# Designing a nanobody against nascent polypeptide-associated complex protein

The target was this sequence from the nascent polypeptide-associated complex protein of Thermoplasma volcanium: MIPGRMNSREMRRLMAQMGIKSTEMDDVKKVIFVGKEKDYVIENAQVTMIEAQGVKTFQVVGDFRETPKKQEGKKEETFPEDDIKLVMDQTGVAREKAIEALKAASGEPAQAILNLTQK

The binder began as this nanobody: QVQLVETGGGLVQPGGSLRLSCTASGFSIRDYGMHWVRQAPGKGLEWLSSILGIIGKTSYADSVKGRFTISRDNAKNTLYLQMNSLQPDDTAVYFCARLNIGLGGELSLYWGQGTQVTVSS

The two are predicted to dock like this:
């Protein structure tokens, strides 16, 4: 086996021939893999970038966890809170029903109230 | 235990062909960069060819490009080097190697024992 006889200078020369280079990414503290259905997070990350023949790969060591996708930007159709409260106050219906009525009335509280109160 | 075992060396006439095999145990070759390196008598180590982990991209030193082909069989956990058009200059001990990335990003290679290839009339 060669490793017992190879010095660090020979190792560096061989790595250079292979086009292999290692870079510590000391400024990276967390890694997030964004998946289709969930995200994967590695906290307290130690990250090494390895380049080989023009291809970059990353070794990531740290505290692994899965997390649900952020709900950011995913909004159900919503209406101003004051409009929802007005419909609820005037008709006595639950919040969900007030929202349904506003939706059916194209966001118009007066029409929503009217729709909920007629027979 | 990580282990690499090269086989397939031997005596061959100029212009001949050999296929080297490297059987790995203790890890899956699919997951690591795997390499062929040789050492001719009285010379230093010479990189020949690589196949990168999961993506399987291959690369070759100019001295062997077109004559040597690296491949692998992930189901058999075996790396291959097909060597064609062999010449006396190809006489060497041939090693397979696995790139190792230590904690902290230190790079090293895990080596097999090597197999002798002799090209002579």
């Amino acid at each position: 086996m060669i490793p017992g006889r190879m010095n660090s200078r020979e190792m560096r020369r061989l790595m250079a021939q292979m086009g292999i280079k290692s870079t510590e990414m000391d400024d990276v503290k967390k890694v997030i893999f964004v998946g289709k259905e969930k995200d994967y997070v590695i906290e307290n990350a130690q990250v090494t970038m390895i380049e080989a023949q023009g291809v970059k790969t990353f070794q990531v060591v740290g505290d692994f966890r899965e997390t649900p996708k952020k709900q950011e930007g995913k909004k159900e159709e919503t209406f101003p809170e004051d409009d929802i409260k007005l419909v609820m106050d005037q008709t006595g219906v639950a919040r969900e029903k007030a929202i349904e009525a506003l939706k059916a009335a194209s966001g118009e509280p007066a029409q929503a109230i009217l729709n909920l109160t007629q027979k | 235990q990580v282990q690499l075992v090269e086989t397939g060396g031997g005596l061959v006439q100029p212009g001949g062909s050999l296929r080297l095999s490297c059987t790995a145990s203790g890890f899956s070759i699919r997951d690591y960069g795997m390499h062929w390196v040789r050492q001719a008598p009285g010379k230093g180590l010479e990189w020949l060819s690589s196949i990168l982990g999961i993506i399987g991209k291959t690369s070759y030193a100019d001295s062997v490009k077109g004559r040597f082909t690296i491949s692998r069989d992930n189901a058999k956990n075996t790396l291959y080097l097909q060597m064609n058009s062999l010449q006396p200059d190809d006489t060497a001990v041939y090693f397979c190697a696995r790139l190792n990335i230590g904690l902290g990003g230190e790079l090293s290679l895990y080596w097999g024992q090597g197999t002798q290839v002799t090209v002579s009339s």

The site combined a methionine-rich helix with neighbouring strands. Binder Leu99, Leu107 and Leu109 in CDR3, with His35 and Trp47, covered target Met11, Met15 and Met18 on the helix, while binder Ile101 and Leu103 lay against the strands. Numbering is sequential along each chain and follows no antibody scheme. Every complex was modelled, so structures and outcomes alike are predictions rather than measurements.

1. We begin with Asp31Phe + Tyr32Phe + Thr58Arg, at binder positions with no steady hold on the target. The modelled interface improved slightly, and this variant became the parent sequence. The new residues made no steady contact either, but binder Leu52 gained target Ala52, suggesting an indirect effect.

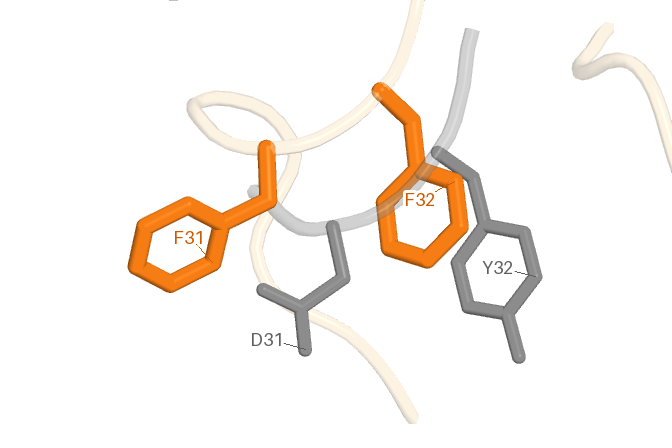
Asp31Phe and Tyr32Phe, old side chains gray and new orange; target residues, blue in close-ups, are too distant to appear here. Each close-up shows one of several predicted models, with close polar atoms joined by dashes; only those that persist from model to model count as bonds in the text.

2. His35Val + Gly105His replaced a histidine resting on target Met18 and a glycine grazing target Glu24, Thr48 and Gln59. Predicted affinity fell, and the parent sequence stayed. No reliable pose emerged, so contacts could not explain the loss.

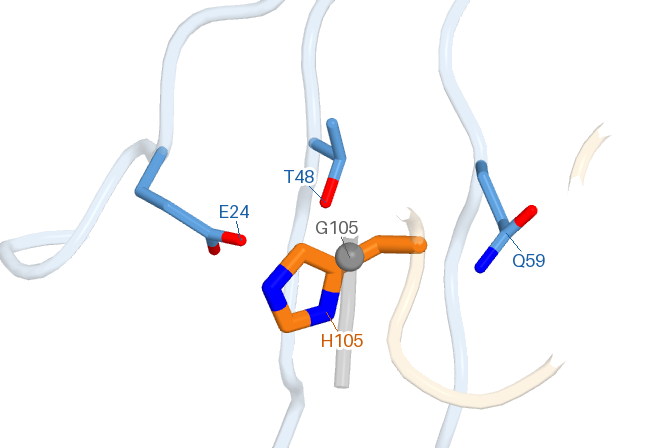
Gly105His with target Glu24, Thr48 and Gln59.

3. His35Phe + Ser59Tyr changed the residues lying against target Met18 and Gln53, respectively. The pair was predicted to be tolerated, but was not kept. Phe35 additionally reached target Ile20, while binder Lys57 lost a hydrogen bond to target Gln53, so gains and losses may have cancelled.

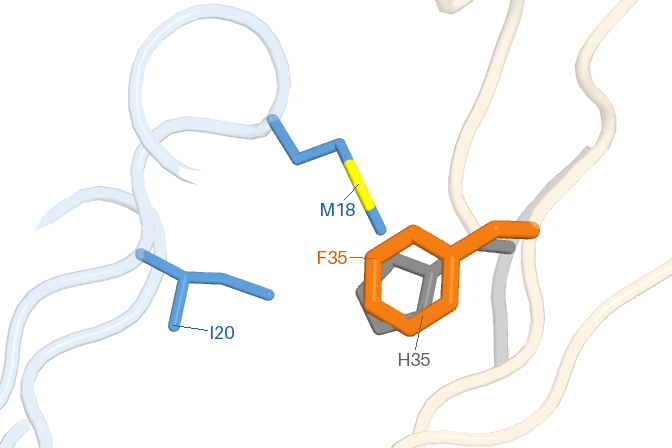
His35Phe with target Met18 and Ile20.

4. Arg30Ser + Gly33Gln altered two CDR1 residues without lasting target contacts. The result was a predicted gain, and both were carried forward. Gln33 brushed target Ile20, Ile50, Ala52 and Thr57, and binder Ile55 settled on target Val55. Glutamine may have filled a gap, though neither mutation was tested alone.

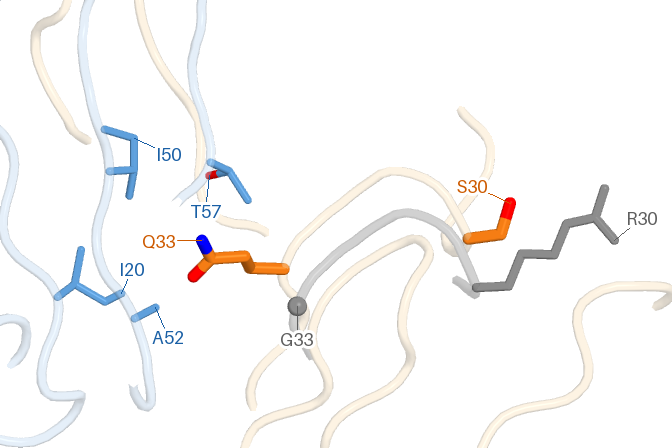
Gly33Gln and Arg30Ser with target Ile20, Ile50, Ala52 and Thr57.

5. In Leu99Tyr + Gly105Glu, the old leucine had covered target Met15 and Ile20, and the glycine had skimmed the strands. The variant scored far below the parent sequence and was dropped. Its pose was uncertain, so crowding, or repulsion from target Glu24, remained conjecture.

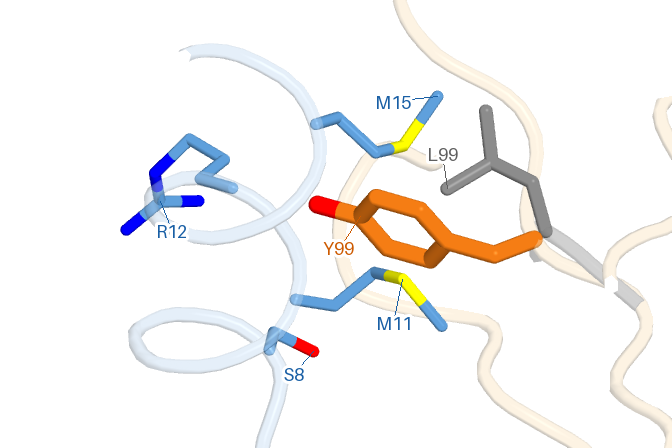
Leu99Tyr, with the old binder laid onto the new pose, beside target Ser8, Met11, Arg12 and Met15.

6. Ser59Tyr + Gly105Val + Ser108Trp enlarged three small residues: the first lay on target Gln53, the second grazed the strands, and the third grazed the helix. The modelled interface deteriorated sharply, and none was kept. Val105 pressed against target Ser22 through Glu24, while binder Ile55 and Lys57 lost contacts. The added bulk may have shifted the binder.

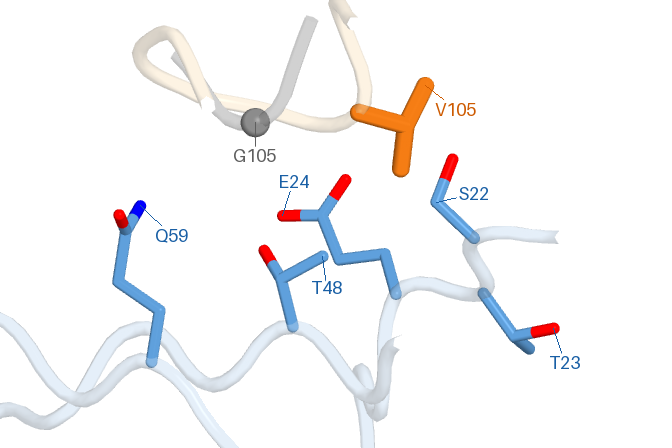
Gly105Val with target Ser22, Thr23, Glu24, Thr48 and Gln59.

7. Next came Phe32Tyr + Gln33Asp + Leu52His. Of the old residues, only the leucine packed firmly, against target Ala52, Gln53 and Val55. Predicted affinity hardly moved, and the parent sequence stood. His52 retained only Val55, a loss perhaps offset by new backbone hydrogen bonds from CDR3.

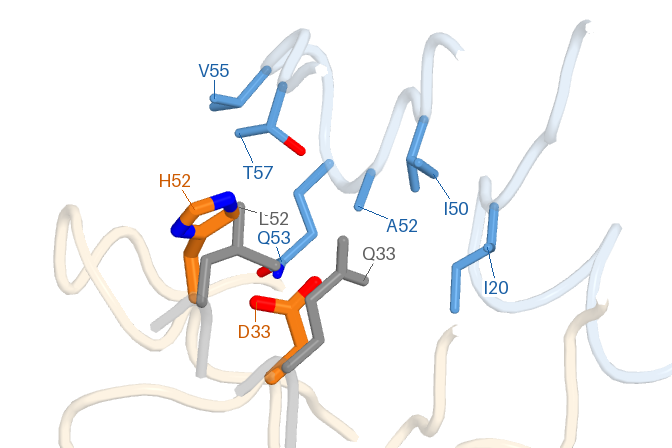
Leu52His and Gln33Asp with target Ile20, Ala52, Gln53 and Val55.

8. Leu103Pro + Leu109Met exchanged one leucine on target Val61 and another among target Met11, Met15 and Met18. The variant scored about level and was not adopted. Pro103 touched the strands only lightly, but Met109 kept those methionine partners, plausibly because it too is flexible and hydrophobic.

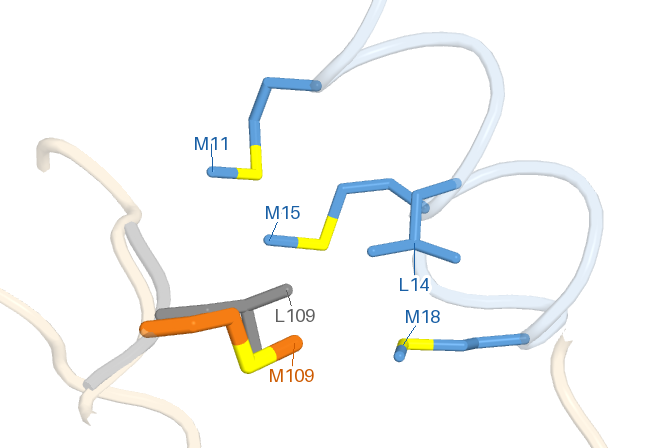
Leu109Met with target Met11, Leu14, Met15 and Met18.

9. Leu52His + Leu103Pro + Ser108Thr replaced the leucines on target Val55 and Val61, and a serine at the helix's edge. This was predicted to be damaging and was discarded. His52 met target Val55 and Thr57 but gave up Ala52 and Gln53, and Pro103 made only glancing contact. Loosening two patches together may have been too costly.

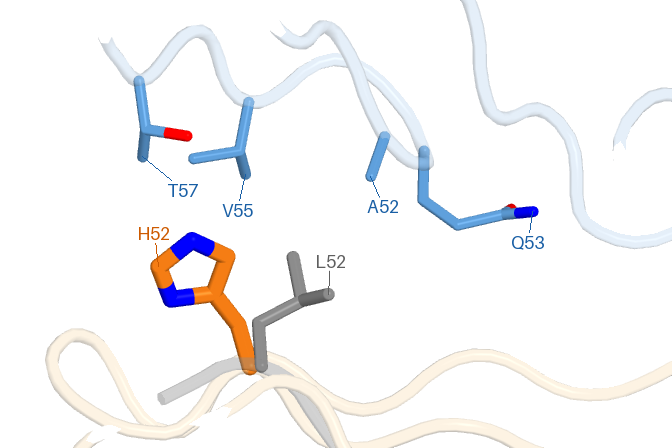
Leu52His with target Ala52, Gln53, Val55 and Thr57.

10. Gly53Pro + Asn100Glu changed two loop residues with no consistent target partner. Predicted affinity rose slightly, giving a new parent sequence. Neither new residue engaged the target, but binder Ile101 gained packing on target Thr48, and binder Ile101 and Gly105 formed backbone hydrogen bonds to target Gln59 and Ser22. The loops may have been better positioned.

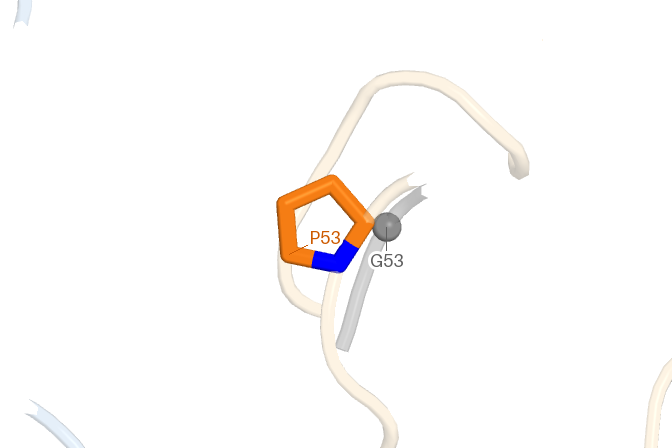
Gly53Pro, with no target residue near enough to draw.

11. Before Lys57Tyr + Gly105Trp + Leu109Phe, the lysine hydrogen-bonded to target Gln53, the glycine to target Ser22 and Glu24, and the leucine sat on the helix. A large predicted loss followed, and the variant was set aside. Trp105 spread across the strands, yet those hydrogen bonds vanished, and Phe109 missed target Leu14. Broader contact apparently could not replace a close fit.

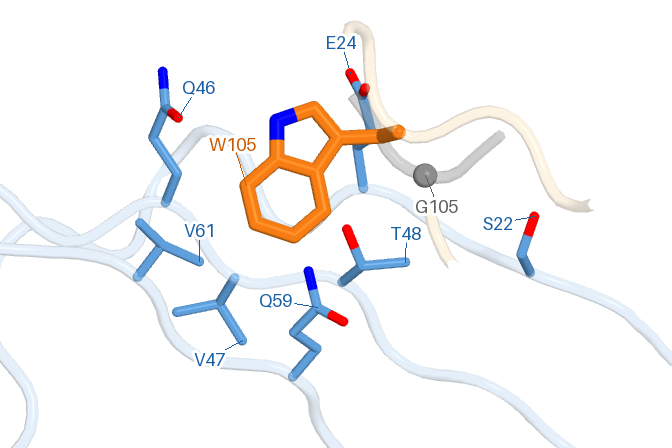
Gly105Trp with target Ser22, Glu24, Gln46, Thr48, Gln59 and Val61.

12. Ile54His + Glu106Lys swapped a hydrophobic residue and reversed a charge, both at positions without steady contact. The prediction was essentially unchanged, and the parent sequence remained. Neither replacement found a target partner, which probably explained the tolerance.

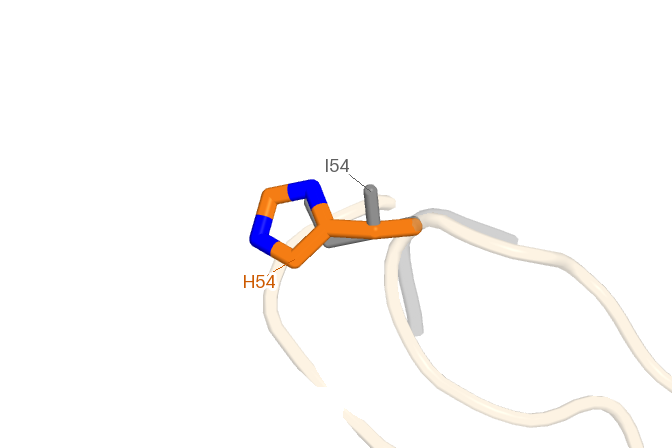
Ile54His, with no target residue within drawing range.

13. Ser30Arg + Arg58Ile also involved residues that had no regular target contact. The variant scored alongside the parent sequence and was not retained. Arg30 stayed free and Ile58 merely brushed target Gln53, so both seemed peripheral.

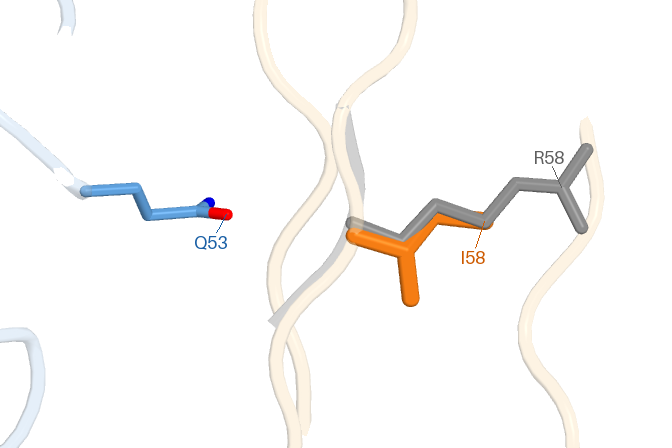
Arg58Ile with target Gln53.

14. Ile55Met + Leu109Trp replaced the isoleucine on target Val55 and the leucine among target Met11, Leu14, Met15 and Met18. Predicted affinity fell steeply, and neither was kept. Met55 lost its hold, while Trp109 traded target Leu14 and Met15 for Ile20. Binder Leu45 and Leu99 also lost helix contacts, suggesting that the ring disturbed the surrounding packing.

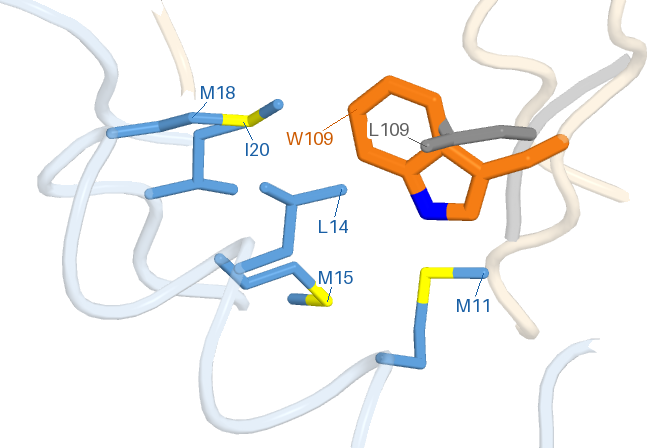
Leu109Trp with target Met11, Leu14, Met15, Met18 and Ile20.

15. Ser59Leu + Gly104Tyr enlarged a serine on target Gln53 and a glycine skimming target Glu24 and Gln46. The modelled interface deteriorated, so the parent sequence stayed. Leu59 added target Ala52 and Tyr104 leaned on Gln46, but binder Ile55 let go of target Val55 and binder Lys57 of Gln53. Disturbing CDR2 may have outweighed the additions.

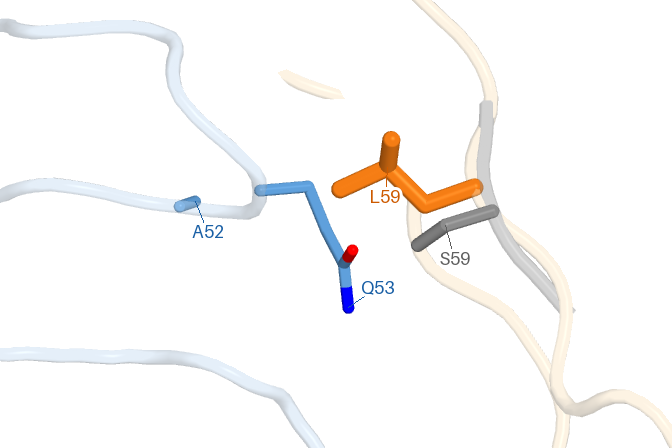
Ser59Leu with target Ala52 and Gln53.

16. Leu52His + Leu103Pro changed the leucine on target Ala52 and Val55 and the one on target Val61. The pair was predicted to be highly damaging and was rejected. His52 held only Val55, Pro103 left Val61, and binder Leu99 and Ile101 each lost a contact. As in variant 9, the two substitutions seemed harder to absorb together than apart.

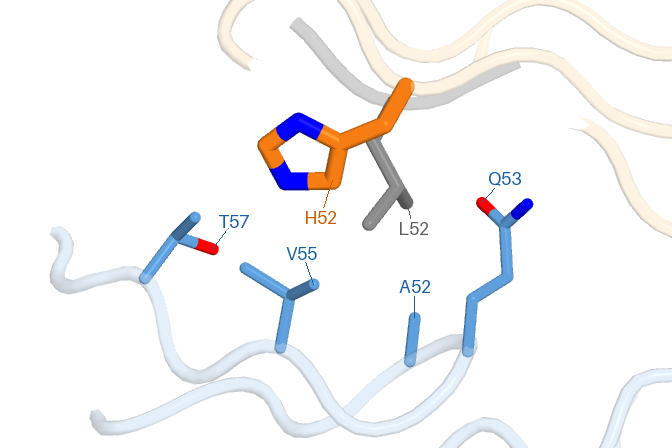
Leu52His with target Ala52, Gln53, Val55 and Thr57.

17. Phe31Asn + Leu52His + Lys57Arg changed an unengaged phenylalanine, the leucine on target Ala52 and Val55, and the lysine bonded to target Gln53. The variant scored below the parent sequence and was dropped. Arg57 preserved that bond and His52 added another, but packing on target Ala52 was lost, as was binder Leu45's on target Leu14. The polar gain probably did not repay the hydrophobic loss.

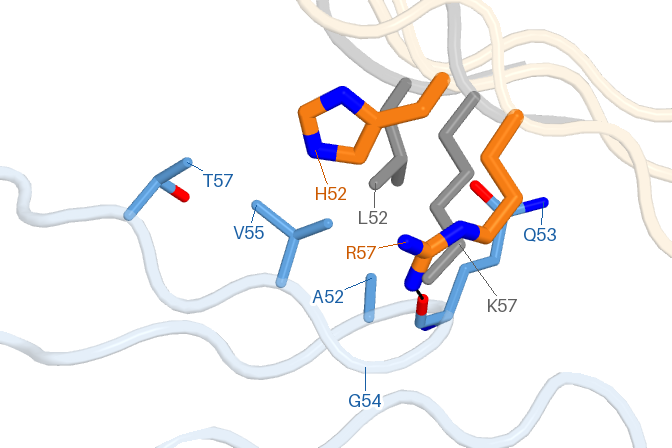
Leu52His and Lys57Arg with target Ala52, Gln53, Gly54, Val55 and Thr57.

The best design overall was variant 10, carrying Arg30Ser + Asp31Phe + Tyr32Phe + Gly33Gln + Gly53Pro + Thr58Arg + Asn100Glu. It scored far above the start, and its interface was predicted with moderate confidence.

Its sequence was: QVQLVETGGGLVQPGGSLRLSCTASGFSISFFQMHWVRQAPGKGLEWLSSILPIIGKRSYADSVKGRFTISRDNAKNTLYLQMNSLQPDDTAVYFCARLEIGLGGELSLYWGQGTQVTVSS

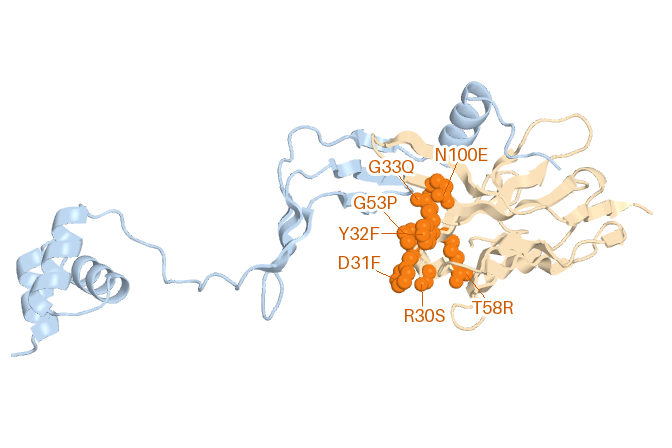
The whole final complex, target pale blue and binder pale orange, with side chains that differ from the start as orange spheres.

So what did this target want? On its helix, the predictions favored aliphatic side chains at binder positions 99, 107 and 109, which suit pliable methionines, flanked by binder His35, Leu45, Trp47 and Trp111. Methionine was tolerated at 109, whereas both variants with an aromatic ring there fared far worse.

Along the strands, the predictions favored hydrophobic binder Leu52, Ile55, Ile101 and Leu103, a hydrogen-bond donor such as Lys57 for the backbone of target Gln53, and glycine at binder 105, whose backbone could approach target Ser22 and Glu24. They argued against replacing that glycine, which always accompanied a loss, and against giving up Leu52 and Leu103 together.

Because mutations came in groups, these individual assignments remain inferences. Still, every predicted gain came from changing positions that had no steady target contact, while keeping the residues that already carried the interface.